# Reading an antibody interface on a Kaistia acyl carrier protein

The binder covers a largely helical face of an acyl carrier protein from Kaistia. Exposed hydrophobic side chains run across this surface, with charged residues and loops around its edges. The binder is an antibody Fv.

Target sequence: MNPFNRSGNIELARSVIAAALELPTEGVPADGTIETVPGWDSIGHVRIILAIETHRGERLPPEEMLRAIDVPSVAELLG

Starting design: VH: EVKLEESGGGLVQPGGSMKLSCAASGFDLHLYAMDWVRQSPEKGLEWVAEIKPKKKGGAIHYAESVKGRFTVSRDDSKSSVYLQMNSLRAEDTGIYYCSGLLFIYWGQGTLVTVSA VL: QVVLTQSPGIMSASPGEKVTITCSASSSVPGLYWFQQKPGTSPKLWIYSTSNLLSGVPARFRGSGSGTSYSLTISRMEAEDAATYYCQQQSSTSRTFGGGTKLEIK

Predicted complex (target, then binder):
């Protein structure tokens, strides 16, 4: 995690989720969730997890995969 | 401490009915699609059904081998998923698992035996 | 519906041998999942989205493939790798498992 970029990671998280779900970034609000963002199904969830792992350079354990359910949580995981 | 626990299996005659339950804890069931998967020595692992979150439309999909005979449902307030099995056949015999969270978590399974 | 055909159905390998298990799809799939199962236990997700090892899976495992042709490889067989391996595809409306490959230690 990069502690100097935690709050700035919201825009990165929006971008990561949008790319994974093949949406424009405008389709992923800062308060977007697995329930509210279109296309965030099981396949979309895998793509978001892969994008986080690529960014961090490491595999996420299952409990962190469970946390990737909204923009703020993805932002934390990207850190 | 995610936990899935199936129950309701047992012995049933051909043509009979049985309802399985899957109790979930340690995560918010309402956010995730859940699946039933069965296993027999003859066929190995065989997907049975999926039920998607209600807020994503609640779509339900079945394997062709069970369509019209099985019904999956969910009660998110009880953190549970159910499988109603009707018109059971010998080929439905197997261990039935519920699975969730991208098939990362599985229950221990419940044995269903369809035998005269 | 996509049919997955695994090969071989059963195989044995000595410790240290390279093992390759294949999974062929009847039509192109975006990626494949692999499960490991030992007797008396539930299946375990082992490899997701073709090539990604679940956290805790030994680095000697590798998944690869695209389109209709996929494989799971163990660079050096170990006794603990003896298990049945299943491939699986996932779509928005269905899942399909392969018939399984029973891997035994010699």
């Amino acid at each position: 995690m990069n502690p100097f970029n935690r709050s700035g990671n919201i825009e990165l998280a929006r971008s990561v989720i949008a790319a994974a779900l093949e949406l424009p970034t405008e389709g992923v609000p800062a308060d977007g969730t697995i329930e509210t963002v279109p296309g965030w199904d099981s396949i979309g969830h895998v793509r978001i997890i892969l994008a986080i792992e690529t960014h961090r350079g490491e595999r996420l354990p299952p409990e962190e995969m469970l946390r990737a359910i909204d923009v703020p949580s993805v932002a934390e995981l990207l850190g | 401490e995610v936990k899935l626990e199936e129950s309701g299996g047992g012995l049933v005659q051909p043509g009979g009915s049985m309802k399985l339950s899957c109790a979930a804890s340690g995560f918010d069931l309402h956010l995730y699609a859940m699946d039933w998967v069965r296993q027999s020595p003859e066929k190995g692992l065989e997907w049975v059904a999926e039920i998607k979150p209600k807020k994503k439309g609640g779509a339900i999909h079945y394997a062709e081998s069970v369509k019209g005979r099985f019904t999956v449902s969910r009660d998110d307030s009880k953190s549970s998923v159910y499988l109603q099995m009707n018109s059971l056949r010998a080929e439905d015999t197997g261990i039935y698992y519920c699975s969730g969270l991208l098939f990362i978590y599985w229950g221990q399974g419940t044995l269903v035996t369809v035998s005269a | 519906q996509v049919v997955l055909t695994q090969s071989p159905g059963i195989m044995s390998a000595s410790p240290g041998e390279k093992v390759t298990i294949t999974c062929s799809a009847s039509s192109s799939v975006p990626g494949l999942y692999w499960f490991q199962q030992k007797p008396g236990t539930s299946p375990k997700l082992w490899i997701y989205s073709t090539s990604n090892l679940l956290s805790g899976v030994p680095a000697r495992f590798r998944g690869s493939g695209s389109g209709t042709s996929y494989s799971l490889t163990i660079s050096r067989m170990e006794a603990e790798d003896a298990a049945t391996y299943y491939c699986q595809q996932q779509s928005s409306t269905s899942r399909t498992f392969g018939g399984g490959t029973k891997l035994e230690i010699k």

H: and L: mark heavy- and light-chain residues, numbered sequentially along each chain; unprefixed residues belong to the target. Every structure and outcome here comes from calculation, with nothing measured at the bench. In each round, a script applies one or more swaps to the incumbent, the top-scoring design at that point.

## Round 1: L:p.Leu53Ala

With L:p.Leu53Ala, computed binding is essentially unchanged, and the starting design remains the incumbent. The CDR-L2 leucine only grazes Arg59, whereas the alanine hydrogen-bonds to it through the backbone. Elsewhere, H:Tyr105 loses Pro62. The leucine side chain probably contributes little.

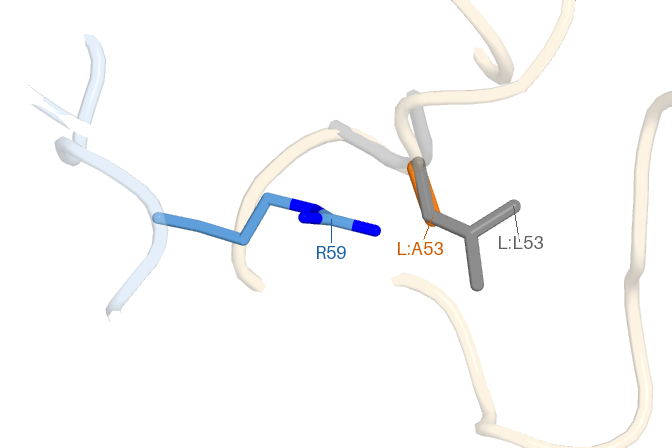
L:p.Leu53Ala beside Arg59, with the old side chain gray, the new one orange and target residues blue. The close-ups each come from a single predicted structure, whose polar contacts are dashed; only those that persist from model to model count as bonds in the text.

## Round 2: L:p.Leu54Trp + L:p.Gln90Trp

The pair L:p.Leu54Trp + L:p.Gln90Trp scores far below the incumbent and is dropped. Beforehand, L:Leu54 in CDR-L2 brushes Met65, and L:Gln90 in CDR-L3 has no consistent target partner. Afterward, the complex cannot be placed reliably. Either large ring might be hard to accommodate, but there are no trustworthy contacts to tell us.

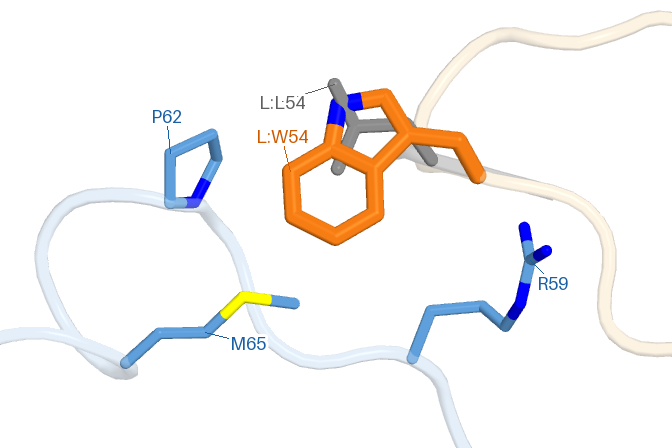
L:p.Leu54Trp with Arg59, Pro62 and Met65.

## Round 3: H:p.Leu101Pro + L:p.Asn52Trp

Predicted affinity increases sharply with H:p.Leu101Pro + L:p.Asn52Trp, and both swaps are carried forward. In CDR-H3, proline keeps the leucine's contact with Leu66 and may stiffen the loop. In CDR-L2, tryptophan gives up the asparagine's hydrogen bond to Arg59 but spreads across Leu50, Glu53 and Arg59, a plausible fit for a broad ring.

Nearby, H:Phe27 reaches Leu66, L:Leu54 settles against Met65 and the L:Leu53 backbone bonds to Arg59, while H:Leu102 loses Val46 and L:Ser55 eases off Pro61. Neither swap can claim the gain alone.

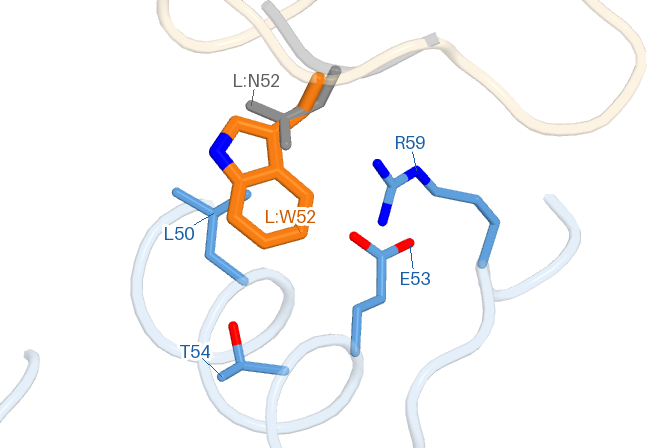
L:p.Asn52Trp with Leu50, Glu53, Thr54 and Arg59.

## Round 4: L:p.Ser55Gly

L:p.Ser55Gly is strongly disfavored by the calculation and is set aside. Both residues only skim the Arg59–Pro62 stretch, yet the effects spread. L:Leu53 and L:Leu54 gain contacts along that stretch, while H:Phe27 loses Leu66, H:Tyr32 loses His45 and H:Ile104 loses Pro62. My inference is that glycine loosens CDR-L2 and lets the Fv shift at the heavy chain's expense.

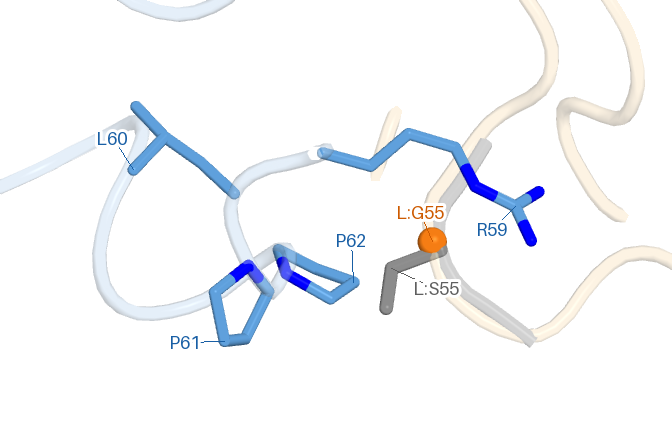
L:p.Ser55Gly alongside Arg59, Leu60, Pro61 and Pro62.

## Round 5: H:p.His30Asn + H:p.Leu31Ser

Computed binding goes down steeply with H:p.His30Asn + H:p.Leu31Ser, so the incumbent stays. In CDR-H1, H:30 is marginal to Glu35 with either residue. H:Leu31, however, nestles among Ile34, Glu35 and Ile69, which serine hardly reaches. H:Phe27 also loses Leu66, although H:Lys56 gains a bond to the Trp40 backbone. Lost hydrophobic burial is the likeliest cause, though the swaps are not separated.

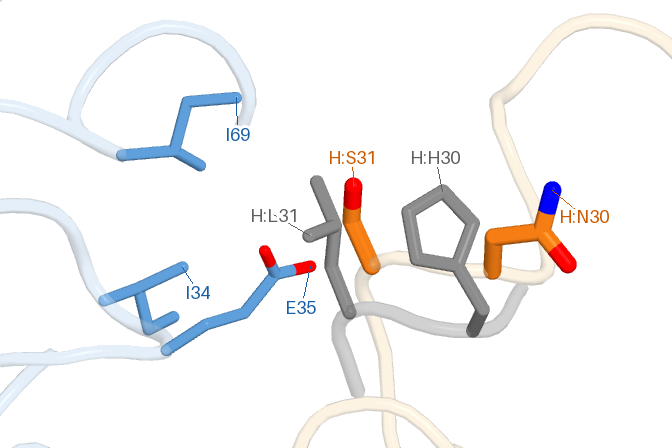
H:p.His30Asn + H:p.Leu31Ser near Ile34, Glu35 and Ile69.

## Round 6: H:p.Leu31Ile + L:p.Leu53Tyr

The combination H:p.Leu31Ile + L:p.Leu53Tyr is far inferior by the score and is discarded. Isoleucine holds Ile34 but loses the leucine's contacts with Glu35 and Ile69. Tyrosine preserves the L:53 backbone bond to Arg59. Isoleucine branches closer to the backbone than leucine, so shape may matter at H:31 as well as hydrophobicity, though the tyrosine could share the blame.

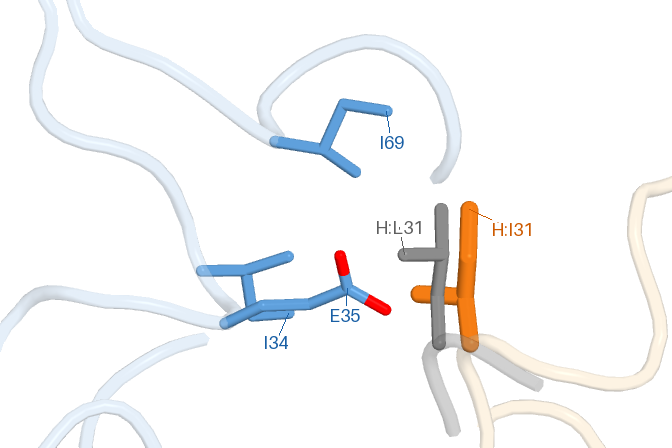
H:p.Leu31Ile with Ile34, Glu35 and Ile69.

## Round 7: H:p.Lys56Asn + L:p.Trp52Asn

H:p.Lys56Asn + L:p.Trp52Asn scores about level with the incumbent, which is retained. The CDR-H2 lysine lies against Glu35 and bonds to the Ile34 and Val37 backbone; asparagine meets Asp41 instead. At L:52, asparagine keeps only Leu50. H:Tyr32 loses His45, but H:Lys55 picks up Ile34 and the Trp40 backbone, and L:Ser55 regains Pro61. These gains may compensate, and the tryptophan looks dispensable in this setting.

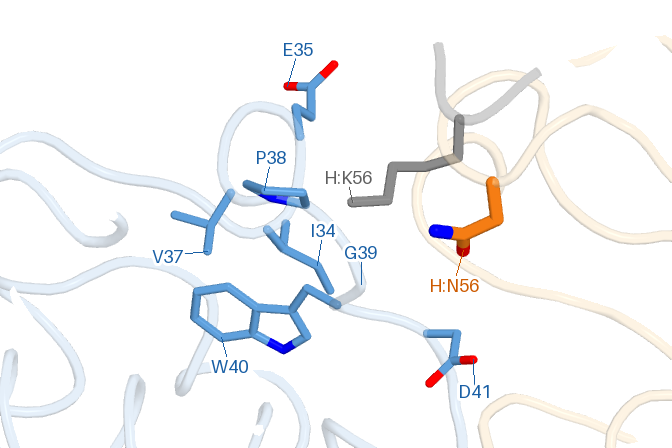
H:p.Lys56Asn beside the target stretch from Ile34 to Asp41.

## Round 8: L:p.Ser49Arg

With L:p.Ser49Arg, predicted affinity decreases, and the serine stays. This small CDR-L2 residue rests against Leu50. Arginine extends the contact to Val46 but brings its positive charge close to Arg47, and the L:Leu53 backbone bond to Arg59 disappears. Repulsion plausibly outweighs the added packing.

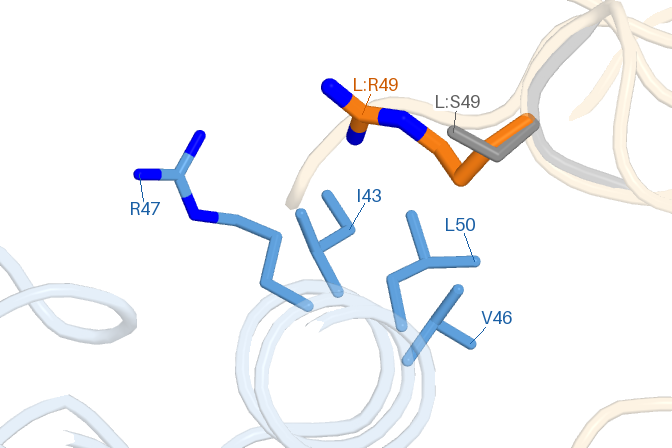
L:p.Ser49Arg with Ile43, Val46, Arg47 and Leu50.

## Round 9: H:p.Leu102Asn

H:p.Leu102Asn scores below the incumbent and is not kept. The CDR-H3 leucine lies against Ser42 and His45. Asparagine hydrogen-bonds to both and stays snug with Ser42, while H:Tyr32 loses His45. Polar groups must shed water to make such bonds, which may explain why nonpolar cover does better even against these polar residues.

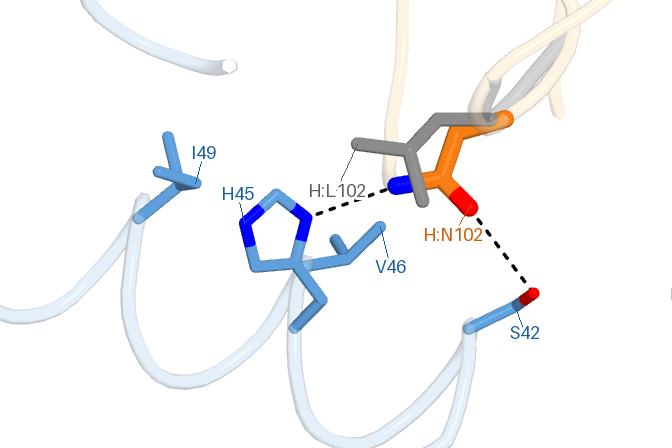
H:p.Leu102Asn with Ser42, His45, Val46 and Ile49.

## Round 10: L:p.Trp52Asp + L:p.Ser55Phe

Computed binding holds roughly steady under L:p.Trp52Asp + L:p.Ser55Phe, leaving the incumbent in place. Aspartate retains Leu50, gives up the tryptophan's packing with Glu53 and Arg59, and puts a negative charge near Glu53. Phenylalanine turns the serine's glancing contact into real packing along Arg59, Leu60 and Pro61. A loss and a gain may be cancelling.

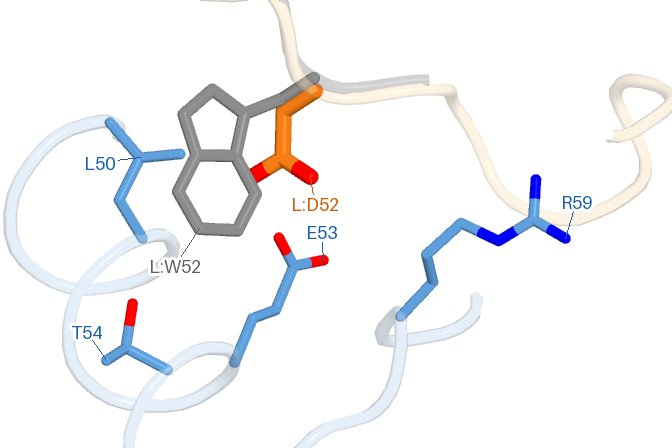
L:p.Trp52Asp with Leu50, Glu53, Thr54 and Arg59.

## Round 11: H:p.Tyr32Phe

H:p.Tyr32Phe is favored by the calculation and joins the incumbent. The CDR-H1 tyrosine contacts His45 and Leu66 and hydrogen-bonds to the Leu66 backbone. Phenylalanine forfeits that bond, keeps both neighbors and adds Ile34. This lone swap suggests that the hydroxyl is worth less than a ring seated well in mostly hydrophobic surroundings.

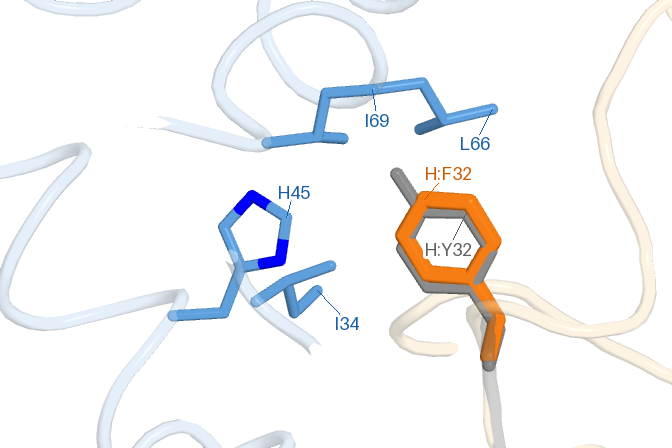
H:p.Tyr32Phe among Ile34, His45, Leu66 and Ile69.

## Round 12: H:p.Ile104Leu + H:p.Tyr105Pro

The double swap H:p.Ile104Leu + H:p.Tyr105Pro is inferior by the score and is left behind. In CDR-H3, leucine keeps the isoleucine's Pro62 and Met65 contacts and adds Leu66, but proline abandons the tyrosine's hold on Leu66. H:Phe27 loses Leu66 too, and H:Lys56 trades Glu35 and the Val37 backbone for the Trp40 backbone. Thinner aromatic cover over Leu66 is one possible explanation.

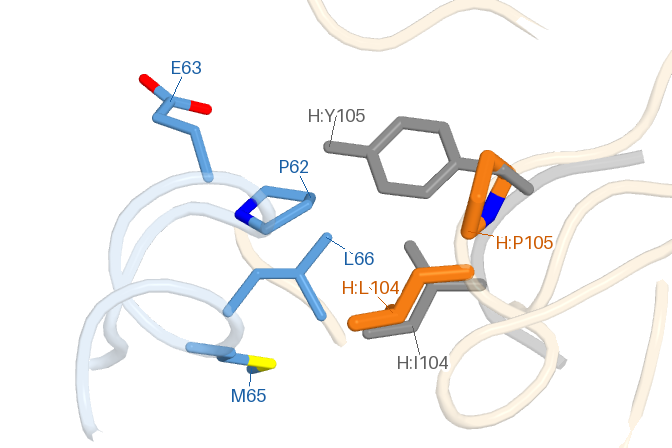
H:p.Ile104Leu + H:p.Tyr105Pro with Pro62, Glu63, Met65 and Leu66.

## Round 13: H:p.Pro101Ile + H:p.Leu102Ser

Predicted affinity decreases greatly with H:p.Pro101Ile + H:p.Leu102Ser, and neither is adopted. Isoleucine still meets Leu66, as proline does. Serine replaces the leucine's packing against Ser42 and His45 with a bond to the Ser42 backbone. H:Tyr105 gains Pro62, while L:Trp52 loses Glu53. As in round 9, a polar H:102 accompanies a decline, and losing the proline's rigidity may add to it.

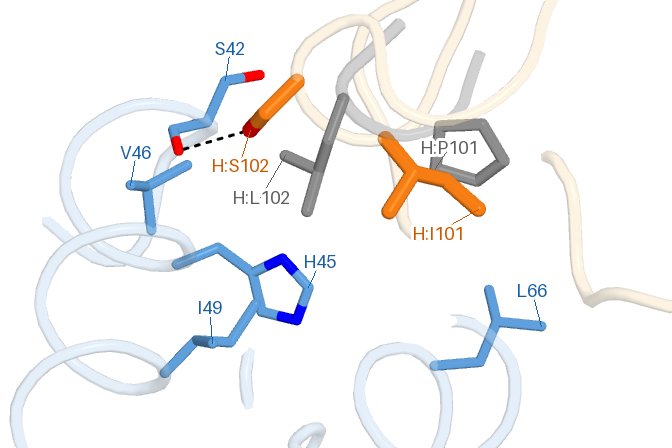
H:p.Pro101Ile + H:p.Leu102Ser with Ser42, His45, Val46, Ile49 and Leu66.

## Round 14: L:p.Gln90Arg + L:p.Thr93Ser

L:p.Gln90Arg + L:p.Thr93Ser scores above the incumbent and replaces it. Neither original CDR-L3 residue engages the target consistently. The new serine does not either, and the arginine just brushes Val46. The contacts do not explain this gain.

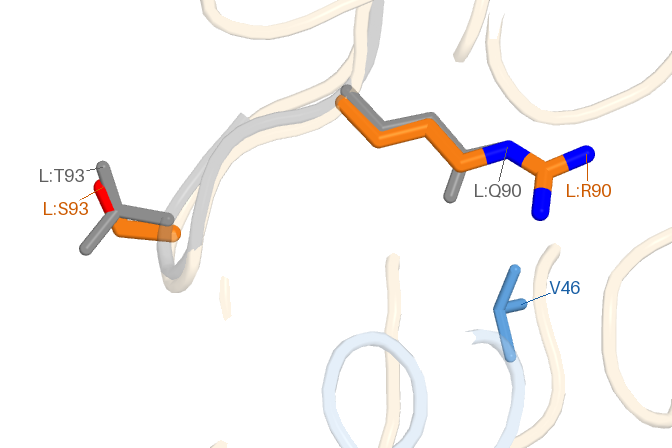
L:p.Gln90Arg + L:p.Thr93Ser shown with Val46.

## Round 15: H:p.Lys56Tyr + L:p.Arg90Gln

With H:p.Lys56Tyr + L:p.Arg90Gln, computed binding goes down a long way, and the incumbent stands. Tyrosine keeps the lysine's bond to the Ile34 backbone and adds Trp40, but loses Val37 and Glu35. Glutamine grazes Ile43 in place of Val46, and L:Trp52 loses Arg59. Both swaps remove a positive charge, and either could matter, although round 7 shows that H:Lys56 can be replaced in some settings.

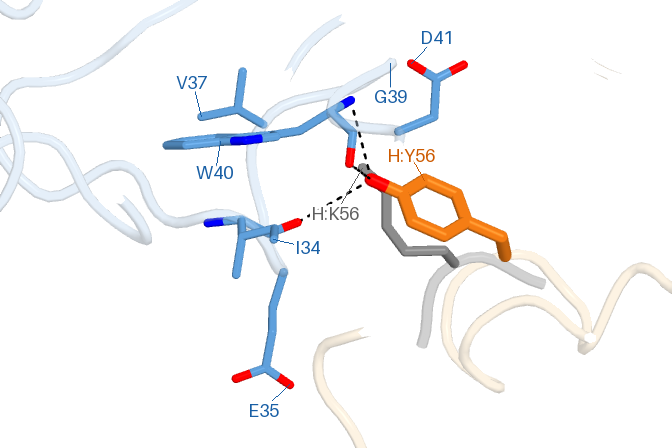
H:p.Lys56Tyr with Ile34, Glu35, Val37, Gly39, Trp40 and Asp41.

## What this target wants from a binder

The best design is the one from round 14, carrying H:p.Tyr32Phe + H:p.Leu101Pro + L:p.Asn52Trp + L:p.Gln90Arg + L:p.Thr93Ser. It scores far above the start, and its interface is predicted with confidence.

Final design: VH: EVKLEESGGGLVQPGGSMKLSCAASGFDLHLFAMDWVRQSPEKGLEWVAEIKPKKKGGAIHYAESVKGRFTVSRDDSKSSVYLQMNSLRAEDTGIYYCSGPLFIYWGQGTLVTVSA VL: QVVLTQSPGIMSASPGEKVTITCSASSSVPGLYWFQQKPGTSPKLWIYSTSWLLSGVPARFRGSGSGTSYSLTISRMEAEDAATYYCQQRSSSSRTFGGGTKLEIK

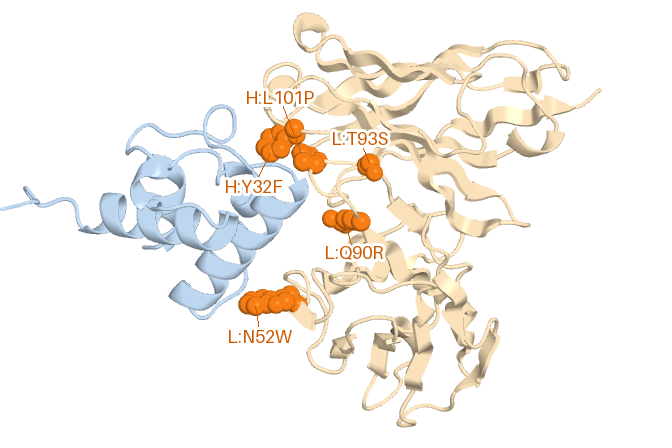
The whole final complex, with the target pale blue, the binder pale orange and side chains that differ from the start as orange spheres.

The predictions favor hydrophobic and aromatic cover around Leu66, supplied by H:Phe27, H:Phe32, H:Pro101 and H:Tyr105, with H:Ile104 against Pro62 and Met65. They prefer phenylalanine to tyrosine at H:32, and leucine to a polar residue at H:102, over Ser42 and His45. Leucine also appears to suit H:31, bridging Ile34 and Ile69, though that evidence comes from paired swaps. H:Lys55 and H:Lys56 line the Glu35 loop.

On the light chain, L:Tyr48 covers Leu50 and Met65 and bonds to Glu53, though it is never varied. L:Ser49 and L:Trp52 also meet Leu50, the L:53 backbone holds Arg59, and L:Leu54 meets Met65. L:52 tolerates smaller residues alongside other swaps, and L:Arg90 belongs to a favored pair whose benefit is unexplained.

The calculations argue against glycine at L:55, arginine at L:49 beside Arg47, and tryptophans at L:54 and L:90 together. At H:32 and H:102 alike, they favor well-fitted nonpolar packing over an extra hydrogen bond.